A phenylalanine on a β-strand, with aliphatic side chains nearby and charged residues around them, marks the site considered here on the 16S rRNA (guanine(966)-N(2))-methyltransferase RsmD of Caldibacillus debilis. The binder is a nanobody. Nothing here is measured in a lab: the structures are predicted, and each effect is judged by a computed score for the interface.

The target sequence: MRVISGSRKGRKLHAVPGWNTRPTADRVKEAIFNMIGPYFSGGMGLDLFAGSGALGIEGLSRGLDKVIFVDHDRSAVQTIKRNLELCDLAQQAEVFKTDWKRALASIARKKLSFQVIWCDPPYEMNVYREVMAWANQHGTLAEEGVLVCEHKRELPLPEKCGDLIRFKHGEYGITAVSVYIKMGGAQDGTDCRLSGQF

The starting nanobody: EVQLVESGGGLVQPGRSLTLSCAASGFTFSDYIMGWYRQAPGKQRELVAAISNDKTILIDSVRGRFTISRDNAKNSIYLQMNSLRPEDTALYYCARVEGVIALLGGYLYWGQGTQVTVSS

Computed backbone of the complex, before any changes:
């Protein structure tokens, strides 16, 4: 896998040992950035289930000022740090070994706001909806920002979650990408919660 | 060369309808998000509606009255405006949106605009 475009184009990135193949990730990564960018004029990114850091590093290469990388896995965090060093991007990054809920809580306390949030968890619908509900809160997703969800094609994500509306969707083999924007302003994220009241 | 040509504006009475059209050329039309924006006298240009290949959005003040559509075979987008109100009076622009992040404040290619005036 490699940096596809921007200031670090062509730099090779290491995969986390035992994780997905690089050719598939590069194709999906290119599709994501074609949907949301292709370049940024600054701002912050959050790579919430960062893995190798490929999405966040690509964002830095394409003009983000800073990216926060989160993963609970030790091997992933080590891989992110190595890839940041290989790209000369360590100064524009913060890397946290923590679970995603603790990371979101800390982000909320610090009142950080992001132009891009990448959500590529291993699986599960309830993780996506909980992240969407949280992304609406405390200005964490900037008004002009996007939430990018990478998910299995057979695991559909909602078209709408509070103020978040799915505006782009693409399918790439067994992988799908759903891009959400914040619209409407007055609604909160409570619509995304599972209703046990059926 | 990117070209966007708006048409269909005019003077109409409140409660009436208009359809705006935008013909696009100079790019692969189906690859891009397209939008309608408007600028009322003395106000900033604002999003009205946007369309991707699979989704449309509208701002709250026009939801239920306006509909955006696209025809990729004709490289065109349309804005159907029903139940027009005086506050809809504005210069309406067709735009190519470079990516989702640009939708509300980023880089856009603009047309020349078409005037819509709603008055009795």
């Amino acid at each position: 896998m490699r940096v596809i475009s921007g200031s670090r184009k062509g730099r090779k990135l290491h995969a986390v040992p035992g994780w997905n193949t690089r050719p598939t990730a590069d194709r999906v990564k290119e599709a994501i950035f074609n949907m949301i960018g292709p370049y940024f004029s600054g701002g912050m990114g959050l790579d919430l289930f960062a893995g190798s850091g490929a999405l966040g590093i690509e964002g830095l290469s394409r003009g983000l000022d800073k990216v926060i990388f989160v993963d609970h896995d030790r091997s992933a965090v080590q891989t992110i740090k190595r890839n940041l060093e290989l790209c000369d991007l360590a100064q524009q990054a913060e890397v946290f070994k923590t679970d995603w809920k603790r990371a979101l809580a800390s982000i909320a306390r610090k009142k950080l706001s992001f132009q891009v949030i990448w959500c590529d968890p291993p699986y599960e619908m309830n993780v996506y909806r909980e992240v969407m509900a949280w992304a609406n809160q405390h200005g964490t997703l900037a008004e002009e920002g996007v939430l990018v969800c990478e998910h299995k094609r057979e695991l559909p994500l909602p078209e709408k979650c509070g103020d978040l509306i799915r505006f782009k969707h693409g399918e790439y083999g067994i992988t799908a990408v759903s891009v959400y924007i914040k619209m409407g302003g007055a609604q909160d994220g409570t619509d995304c919660r599972l209703s046990g009241q059926f | 060369e990117v070209q966007l040509v708006e048409s269909g504006g005019g003077l109409v009475q409140p409660g009436r309808s208009l359809t705006l059209s935008c013909a696009a050329s100079g790019f692969t039309f189906s690859d891009y998000i397209m939008g309608w924006y408007r600028q009322a006298p003395g106000k900033q240009r604002e999003l009205v509606a946007a369309i991707s290949n699979d989704k449309t959005i509208l701002i709250d003040s026009v939801r239920g009255r306006f509909t955006i559509s696209r025809d990729n075979a004709k490289n065109s987008i349309y804005l159907q405006m029903n139940s027009l109100r005086p506050e809809d009076t504005a210069l309406y622009y067709c735009a190519r949106v470079e990516g989702v992040i640009a939708l509300l404040g980023g880089y856009l290619y603009w047309g020349q605009g078409t005037q819509v005036t709603v008055s009795s």

Numbering runs sequentially along each chain, with no antibody scheme. Mutations are always in the nanobody, and each mutant is made from and compared with the baseline, the best design so far.

In CDR1, Ile33 rests against the target's Phe167 and Lys168, while Leu58 in CDR2 grazes its Met183. What comes of valine in place of Ile33 together with tyrosine in place of Leu58? The mutant ranks lower, and its position on the target is uncertain. The shorter valine may cover Phe167 less well, but neither mutation is tested alone.

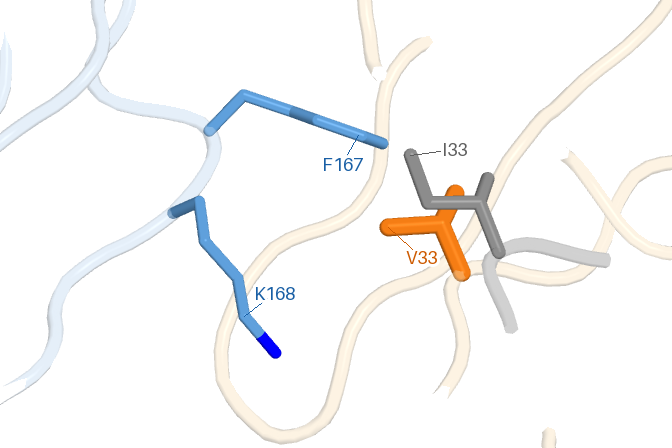
Valine in place of Ile33 beside Phe167 and Lys168, with the old side chain gray, the new one orange and the target's residues blue. Throughout, dashed lines are the polar contacts of just the one model drawn; the text follows the consensus of the predictions, so the two can differ.

Asp31 in CDR1 has no lasting contact, whereas Ile57 in CDR2 lies against the target's Ile165, Phe167, Ile181 and Met183. How does proline in place of Asp31 fare alongside glutamine in place of Ile57? The pair is inferior by the score and yields no reliable pose. A polar amide probably suits that hydrophobic patch poorly, though proline could also distort CDR1.

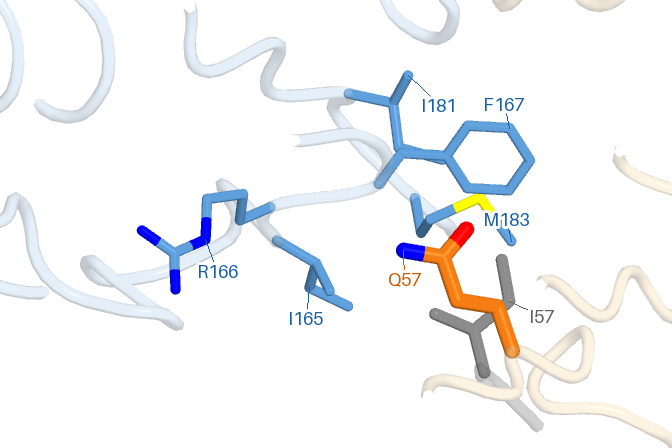
Glutamine in place of Ile57, with the target's Ile165, Phe167, Ile181 and Met183.

Leu103 in CDR3 also leans on the target's Phe167. Does isoleucine in place of Leu103 make a difference? It ranks lower, with no dependable picture of its contacts. The two are similarly hydrophobic, so shape is the likely issue: isoleucine branches closer to the backbone and may meet the ring differently.

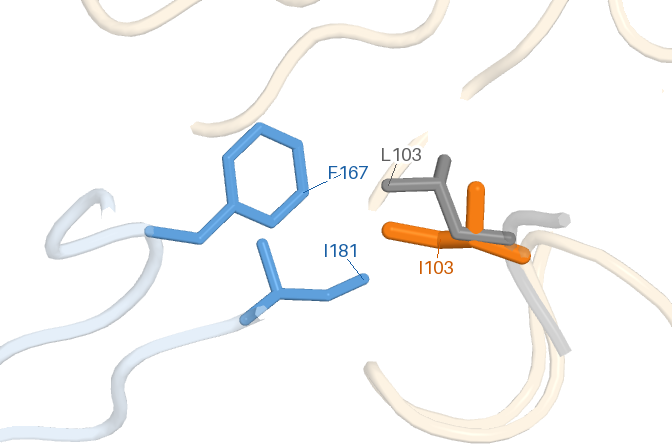
Isoleucine in place of Leu103, near the target's Phe167 and Ile181.

Asp54 in CDR2 just reaches the target's His169. What does asparagine in place of Asp54 do? This mutant is inferior by the score and cannot be placed with confidence. Asparagine keeps the size but drops the charge, which suggests that a carboxylate is useful near the target's Lys168 and His169.

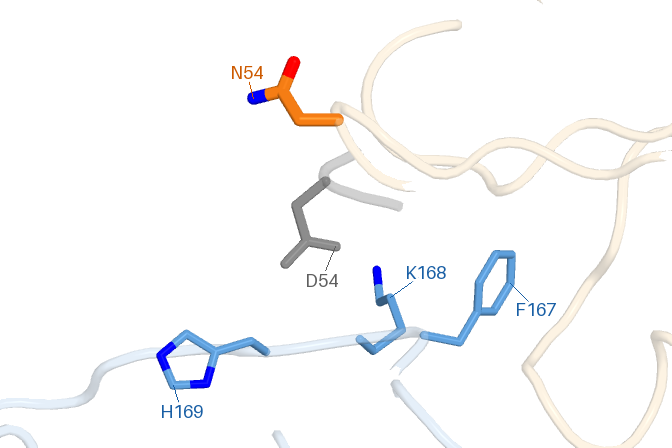
Asparagine in place of Asp54, by the target's Phe167, Lys168 and His169.

Glu98 in CDR3 brushes Gly37 and Pro38 in a target loop. Where does serine in place of Glu98 rank? It ranks lower, and the modelled complex is doubtful. Such faint contacts do not explain the loss.

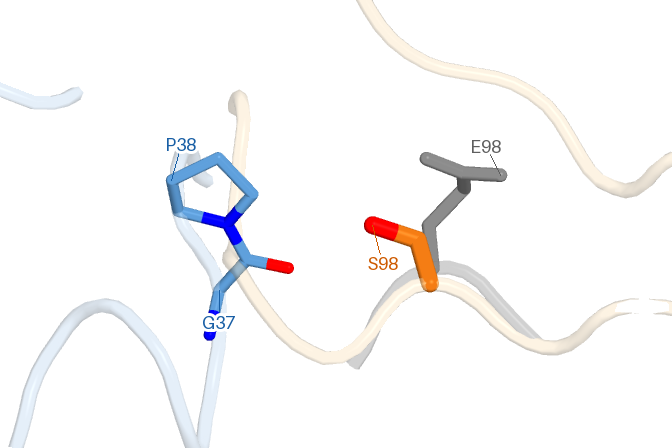
Serine in place of Glu98, overlaid on the baseline pose, with the target's Gly37 and Pro38.

Its neighbour Gly99 skims the target's Met35, Ile36 and Gly37. What follows from glutamate in place of Gly99? The result is inferior by the score, without a trustworthy pose. Having no side chain, glycine plausibly lets CDR3 approach the target's backbone more closely than glutamate can.

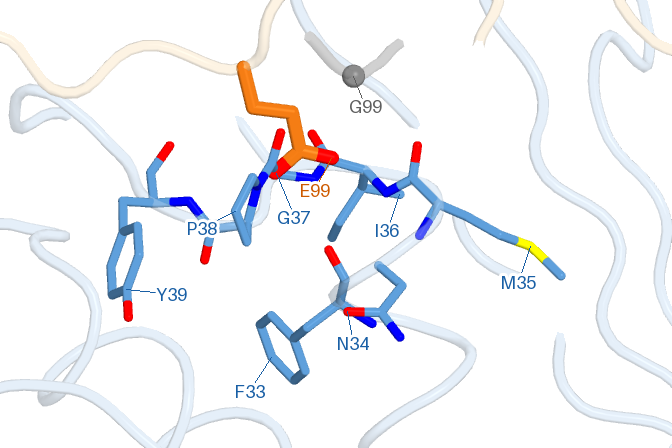
Glutamate in place of Gly99, overlaid on the baseline pose, along the target's Phe33 to Tyr39.

Thr56 in CDR2 makes no consistent contact with the target. What is the effect of alanine in place of Thr56? The mutant ranks higher and becomes the baseline. Ala56 has no regular partner either, but Asp54 now hydrogen bonds to the backbone of the target's His169, and Lys55 meets the target's Ile165. The benefit seems indirect, perhaps because a smaller residue lets CDR2 settle against the strand.

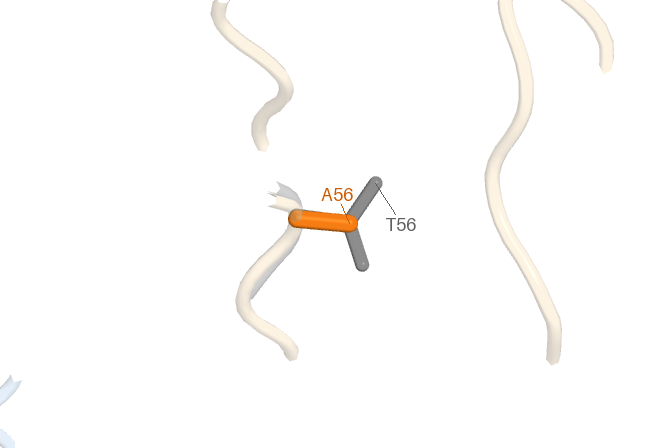
Alanine in place of Thr56, with no target residue close enough to draw.

With Asp54 now bonded to the backbone of the target's His169, how does serine in place of Asp54 compare? It is inferior by the score, and its contacts are unresolved. Two neutral polar replacements have now lost ground, which strengthens the inference that the charged carboxylate matters, possibly as a stronger hydrogen bond acceptor.

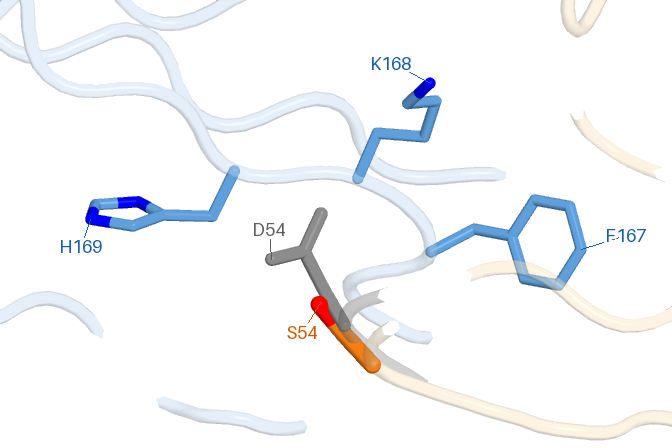
Serine in place of Asp54, facing the target's Phe167, Lys168 and His169.

Ile51 in CDR2 hardly meets the target's Phe167, while Ile101 in CDR3 nestles against its Phe40 and Val146. What happens with phenylalanine in place of Ile51 and arginine in place of Ile101? The mutant ranks far lower, with no credible placement. Arginine would bring a charge to a hydrophobic patch, and phenylalanine might crowd the base of CDR2. Either or both could be responsible.

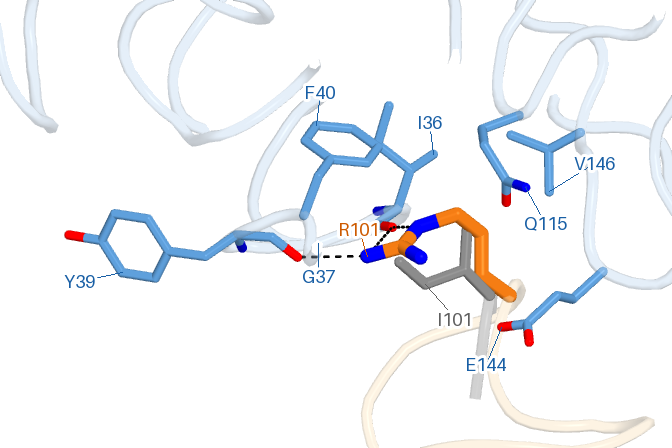
Arginine in place of Ile101, among the target's Ile36, Phe40, Gln115, Glu144 and Val146.

Ala50 in CDR2 lies at the edge of contact with the target's Phe167. How does the score respond to valine in place of Ala50? The mutant is far inferior, and the prediction settles on no firm arrangement. There may be too little room beside the ring for a branched side chain.

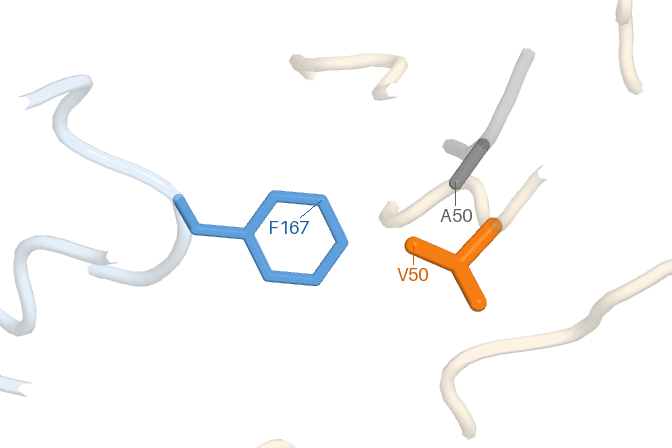
Valine in place of Ala50, next to the target's Phe167.

Ser52 in CDR2 sits against the target's Phe167 and hydrogen bonds to its backbone. What about arginine in place of Ser52? It ranks far lower, leaving the pose in doubt. A short hydroxyl side chain can bond to a backbone at close quarters, where arginine probably both forfeits the bond and gets in the way.

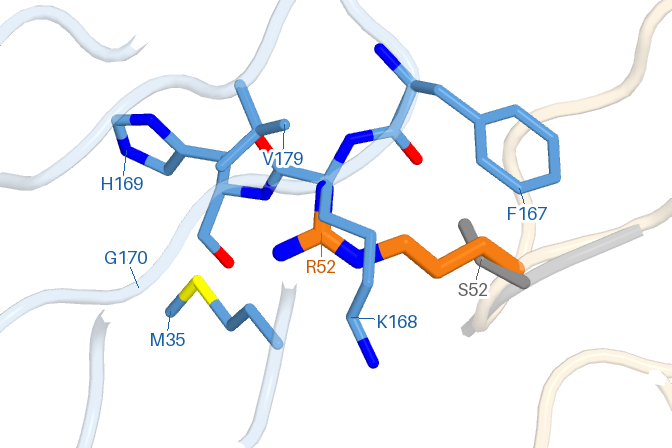
Arginine in place of Ser52, overlaid on the baseline pose, with the target's Met35, Phe167, Lys168 and His169.

Leu104 in CDR3 lies against Glu144 in a target loop. What does arginine in place of Leu104 bring? This mutant is far superior by the score and is carried forward. Arg104 keeps that contact, forms a salt bridge with the target's Glu143, and hydrogen bonds to the target's backbone at Glu143 and Lys182. Elsewhere, Ile101 gains the target's Gln115 and Gly145, and Leu103 picks up the target's Ile181 as Val100 loses it. Arginine likely suits this acidic loop because its stem packs much as leucine does while its tip supplies a complementary charge.

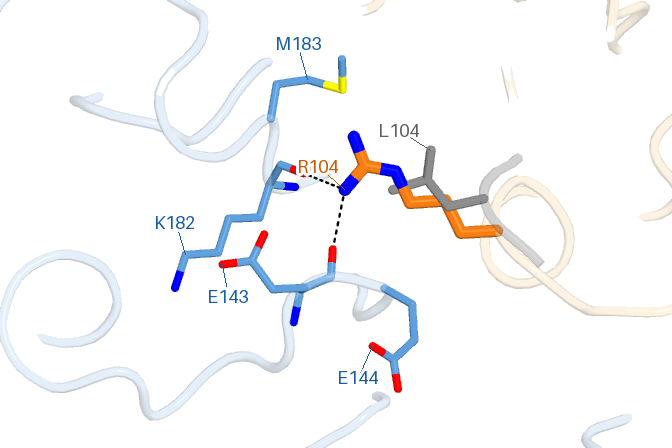
Arginine in place of Leu104, with the target's Glu143, Glu144, Lys182 and Met183.

Ile33 still touches the target's Phe167 and Lys168. Lys55 in CDR2, salt-bridged to the target's Glu159 at the start, now lies along its Ile165 and Phe167. How do tyrosine in place of Ile33 and glutamate in place of Lys55 fare together? They rank far lower and give no convincing complex. Tyrosine may be too bulky and glutamate may be repelled by Glu159, but their shares cannot be separated.

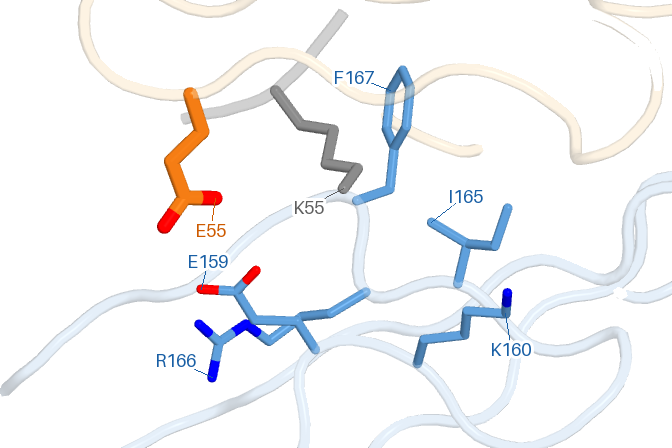
Glutamate in place of Lys55, near the target's Glu159, Lys160, Ile165 and Phe167.

Lys55 thus retains those contacts, while Tyr107 in CDR3 has no stable partner on the target. What results from alanine in place of Lys55 with valine in place of Tyr107? The pair is superior by the score, and both join the baseline. Ala55 touches only the target's Phe167, but Asp54 now packs against its Lys168 and His169, and Ile57 against its Ile181. Ile101 gives up the target's Gln115 and Gly145, and Leu103 gives up Ile181. CDR2 may sit more snugly without the long lysine, although the CDR3 mutation could equally contribute.

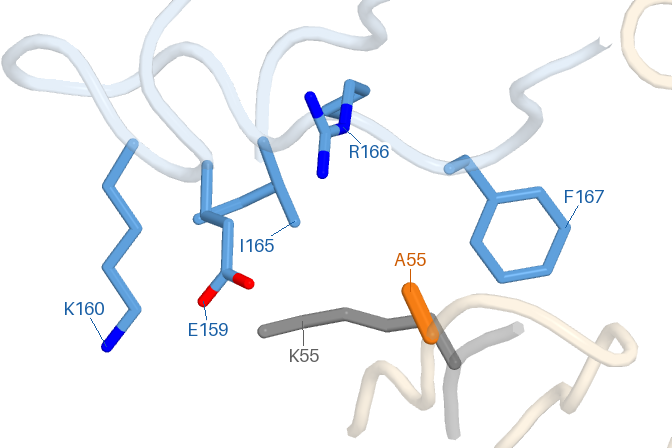
Alanine in place of Lys55, near the target's Glu159, Ile165, Arg166 and Phe167.

Ala56 now grazes the target's Phe167. Val100 in CDR3 contacts the target's Val146, Phe167 and Lys168, and shares a backbone hydrogen bond with its Met35. Where do aspartate in place of Ala56 and tyrosine in place of Val100 leave the design? It is far inferior by the score and adopts a different pose. Tyr100 lies against the target's Gln115, and Asp56 makes a backbone hydrogen bond to its Lys160. The aromatic ring plausibly cannot fit where valine does, though the new charge may also matter.

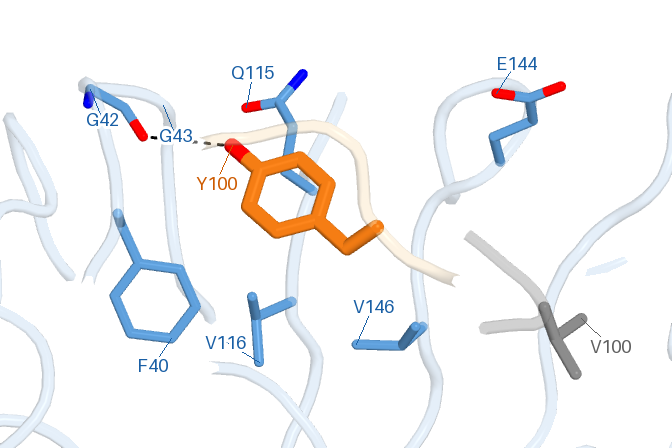
Tyrosine in place of Val100, with the baseline binder overlaid on the new pose, by the target's Phe40, Gln115 and Val146.

Glu98 remains in glancing contact with the target's Asn34, Gly37 and Pro38. How does threonine in place of Glu98 compare? It ranks lower, even though Thr98 packs against the target's Pro38. Since serine also loses here, glutamate's length or charge may support CDR3 in a way the contacts do not show.

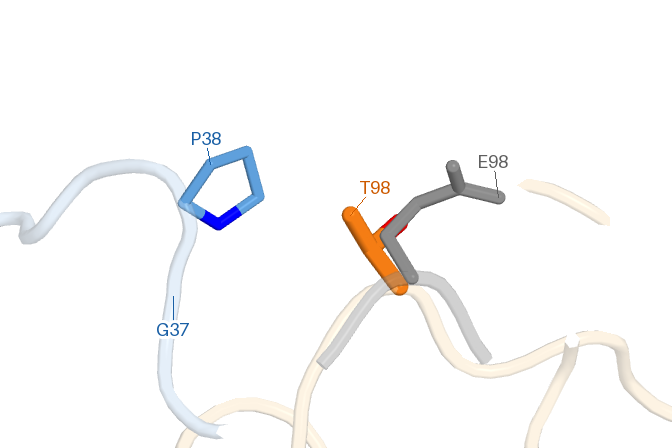
Threonine in place of Glu98, beside the target's Gly37 and Pro38.

Ala55 rests on the target's Phe167, and Leu58 only just reaches its Met183. What changes with threonine in place of Ala55 and tyrosine in place of Leu58? The mutant ranks about level, so the baseline stands. Thr55 keeps Phe167 and adds a hydrogen bond to the backbone of the target's Arg166, while Tyr58 stays marginal. Asp54 loses its packing against the target's Lys168 and His169, so gain and loss may cancel. The result also hints that valine at position 33 is the costly half of the first mutant, though the backgrounds differ.

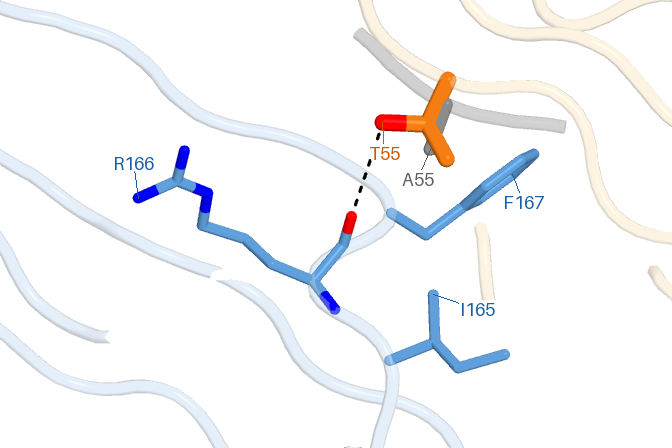
Threonine in place of Ala55, along the target's Ile165, Arg166 and Phe167.

Ile101 now bonds backbone to backbone with the target's Ile36 and packs against it, Phe40 and Val146, while Arg104 engages the target's Glu143 and Glu144. What comes of proline in place of Ile101 plus tyrosine in place of Arg104? The mutant ranks far lower, and the pose shifts. Pro101 meets the target's Glu144, Tyr104 skims its Gly37 and Ser41, and the nanobody's Leu47 reaches its Met183. Ile57 loses the target's Ile181, and Gly99 loses a backbone hydrogen bond with the target's Gly37. Proline has no amide hydrogen to donate and tyrosine cannot form the salt bridge, so both may help dislodge CDR3.

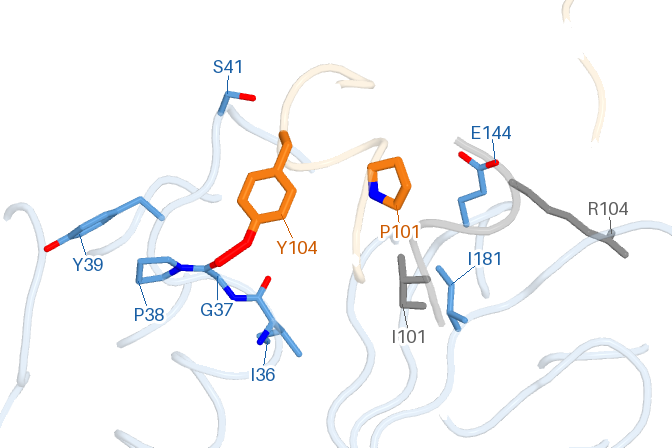
Proline in place of Ile101 and tyrosine in place of Arg104, with the baseline binder overlaid on the new pose, near the target's Ile36, Gly37, Ser41 and Glu144.

The best design overall carries Ala55, Ala56, Arg104 and Val107. It ranks far higher than the start, and its interface is predicted with confidence.

Its sequence: EVQLVESGGGLVQPGRSLTLSCAASGFTFSDYIMGWYRQAPGKQRELVAAISNDAAILIDSVRGRFTISRDNAKNSIYLQMNSLRPEDTALYYCARVEGVIALRGGVLYWGQGTQVTVSS

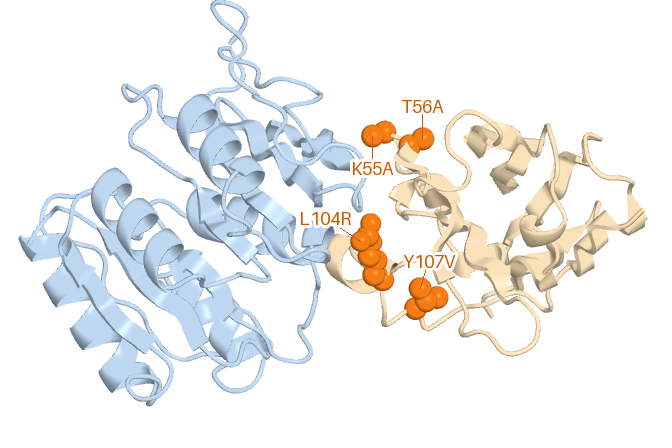
The whole final complex, with the target pale blue, the binder pale orange and the side chains that differ from the start as orange spheres.

The predictions favor a binder that surrounds the target's Phe167 with closely fitting side chains: aliphatic ones at Ile33, Ile57, Val100 and Leu103, and small ones at Ala50, Ser52 and position 55. Along that target strand, they favor backbone hydrogen bonds from Ser52 and a charged Asp54, with alanine preferred over threonine at 56. In CDR3, they favor Gly99, Val100 and Ile101 pairing with the backbone of the target's Met35 to Gly37, a hydrophobic Ile101 against its Phe40 and Val146, and arginine at 104 facing its Glu143 and Glu144.

They disfavor added bulk at the nanobody's positions 50, 52 and 99, altered branching at 103, and small neutral replacements for Asp54 or Glu98. On the weaker evidence of paired mutations, they also argue against aromatic rings at 33 and 100, a polar residue at 57, and arginine or proline at 101.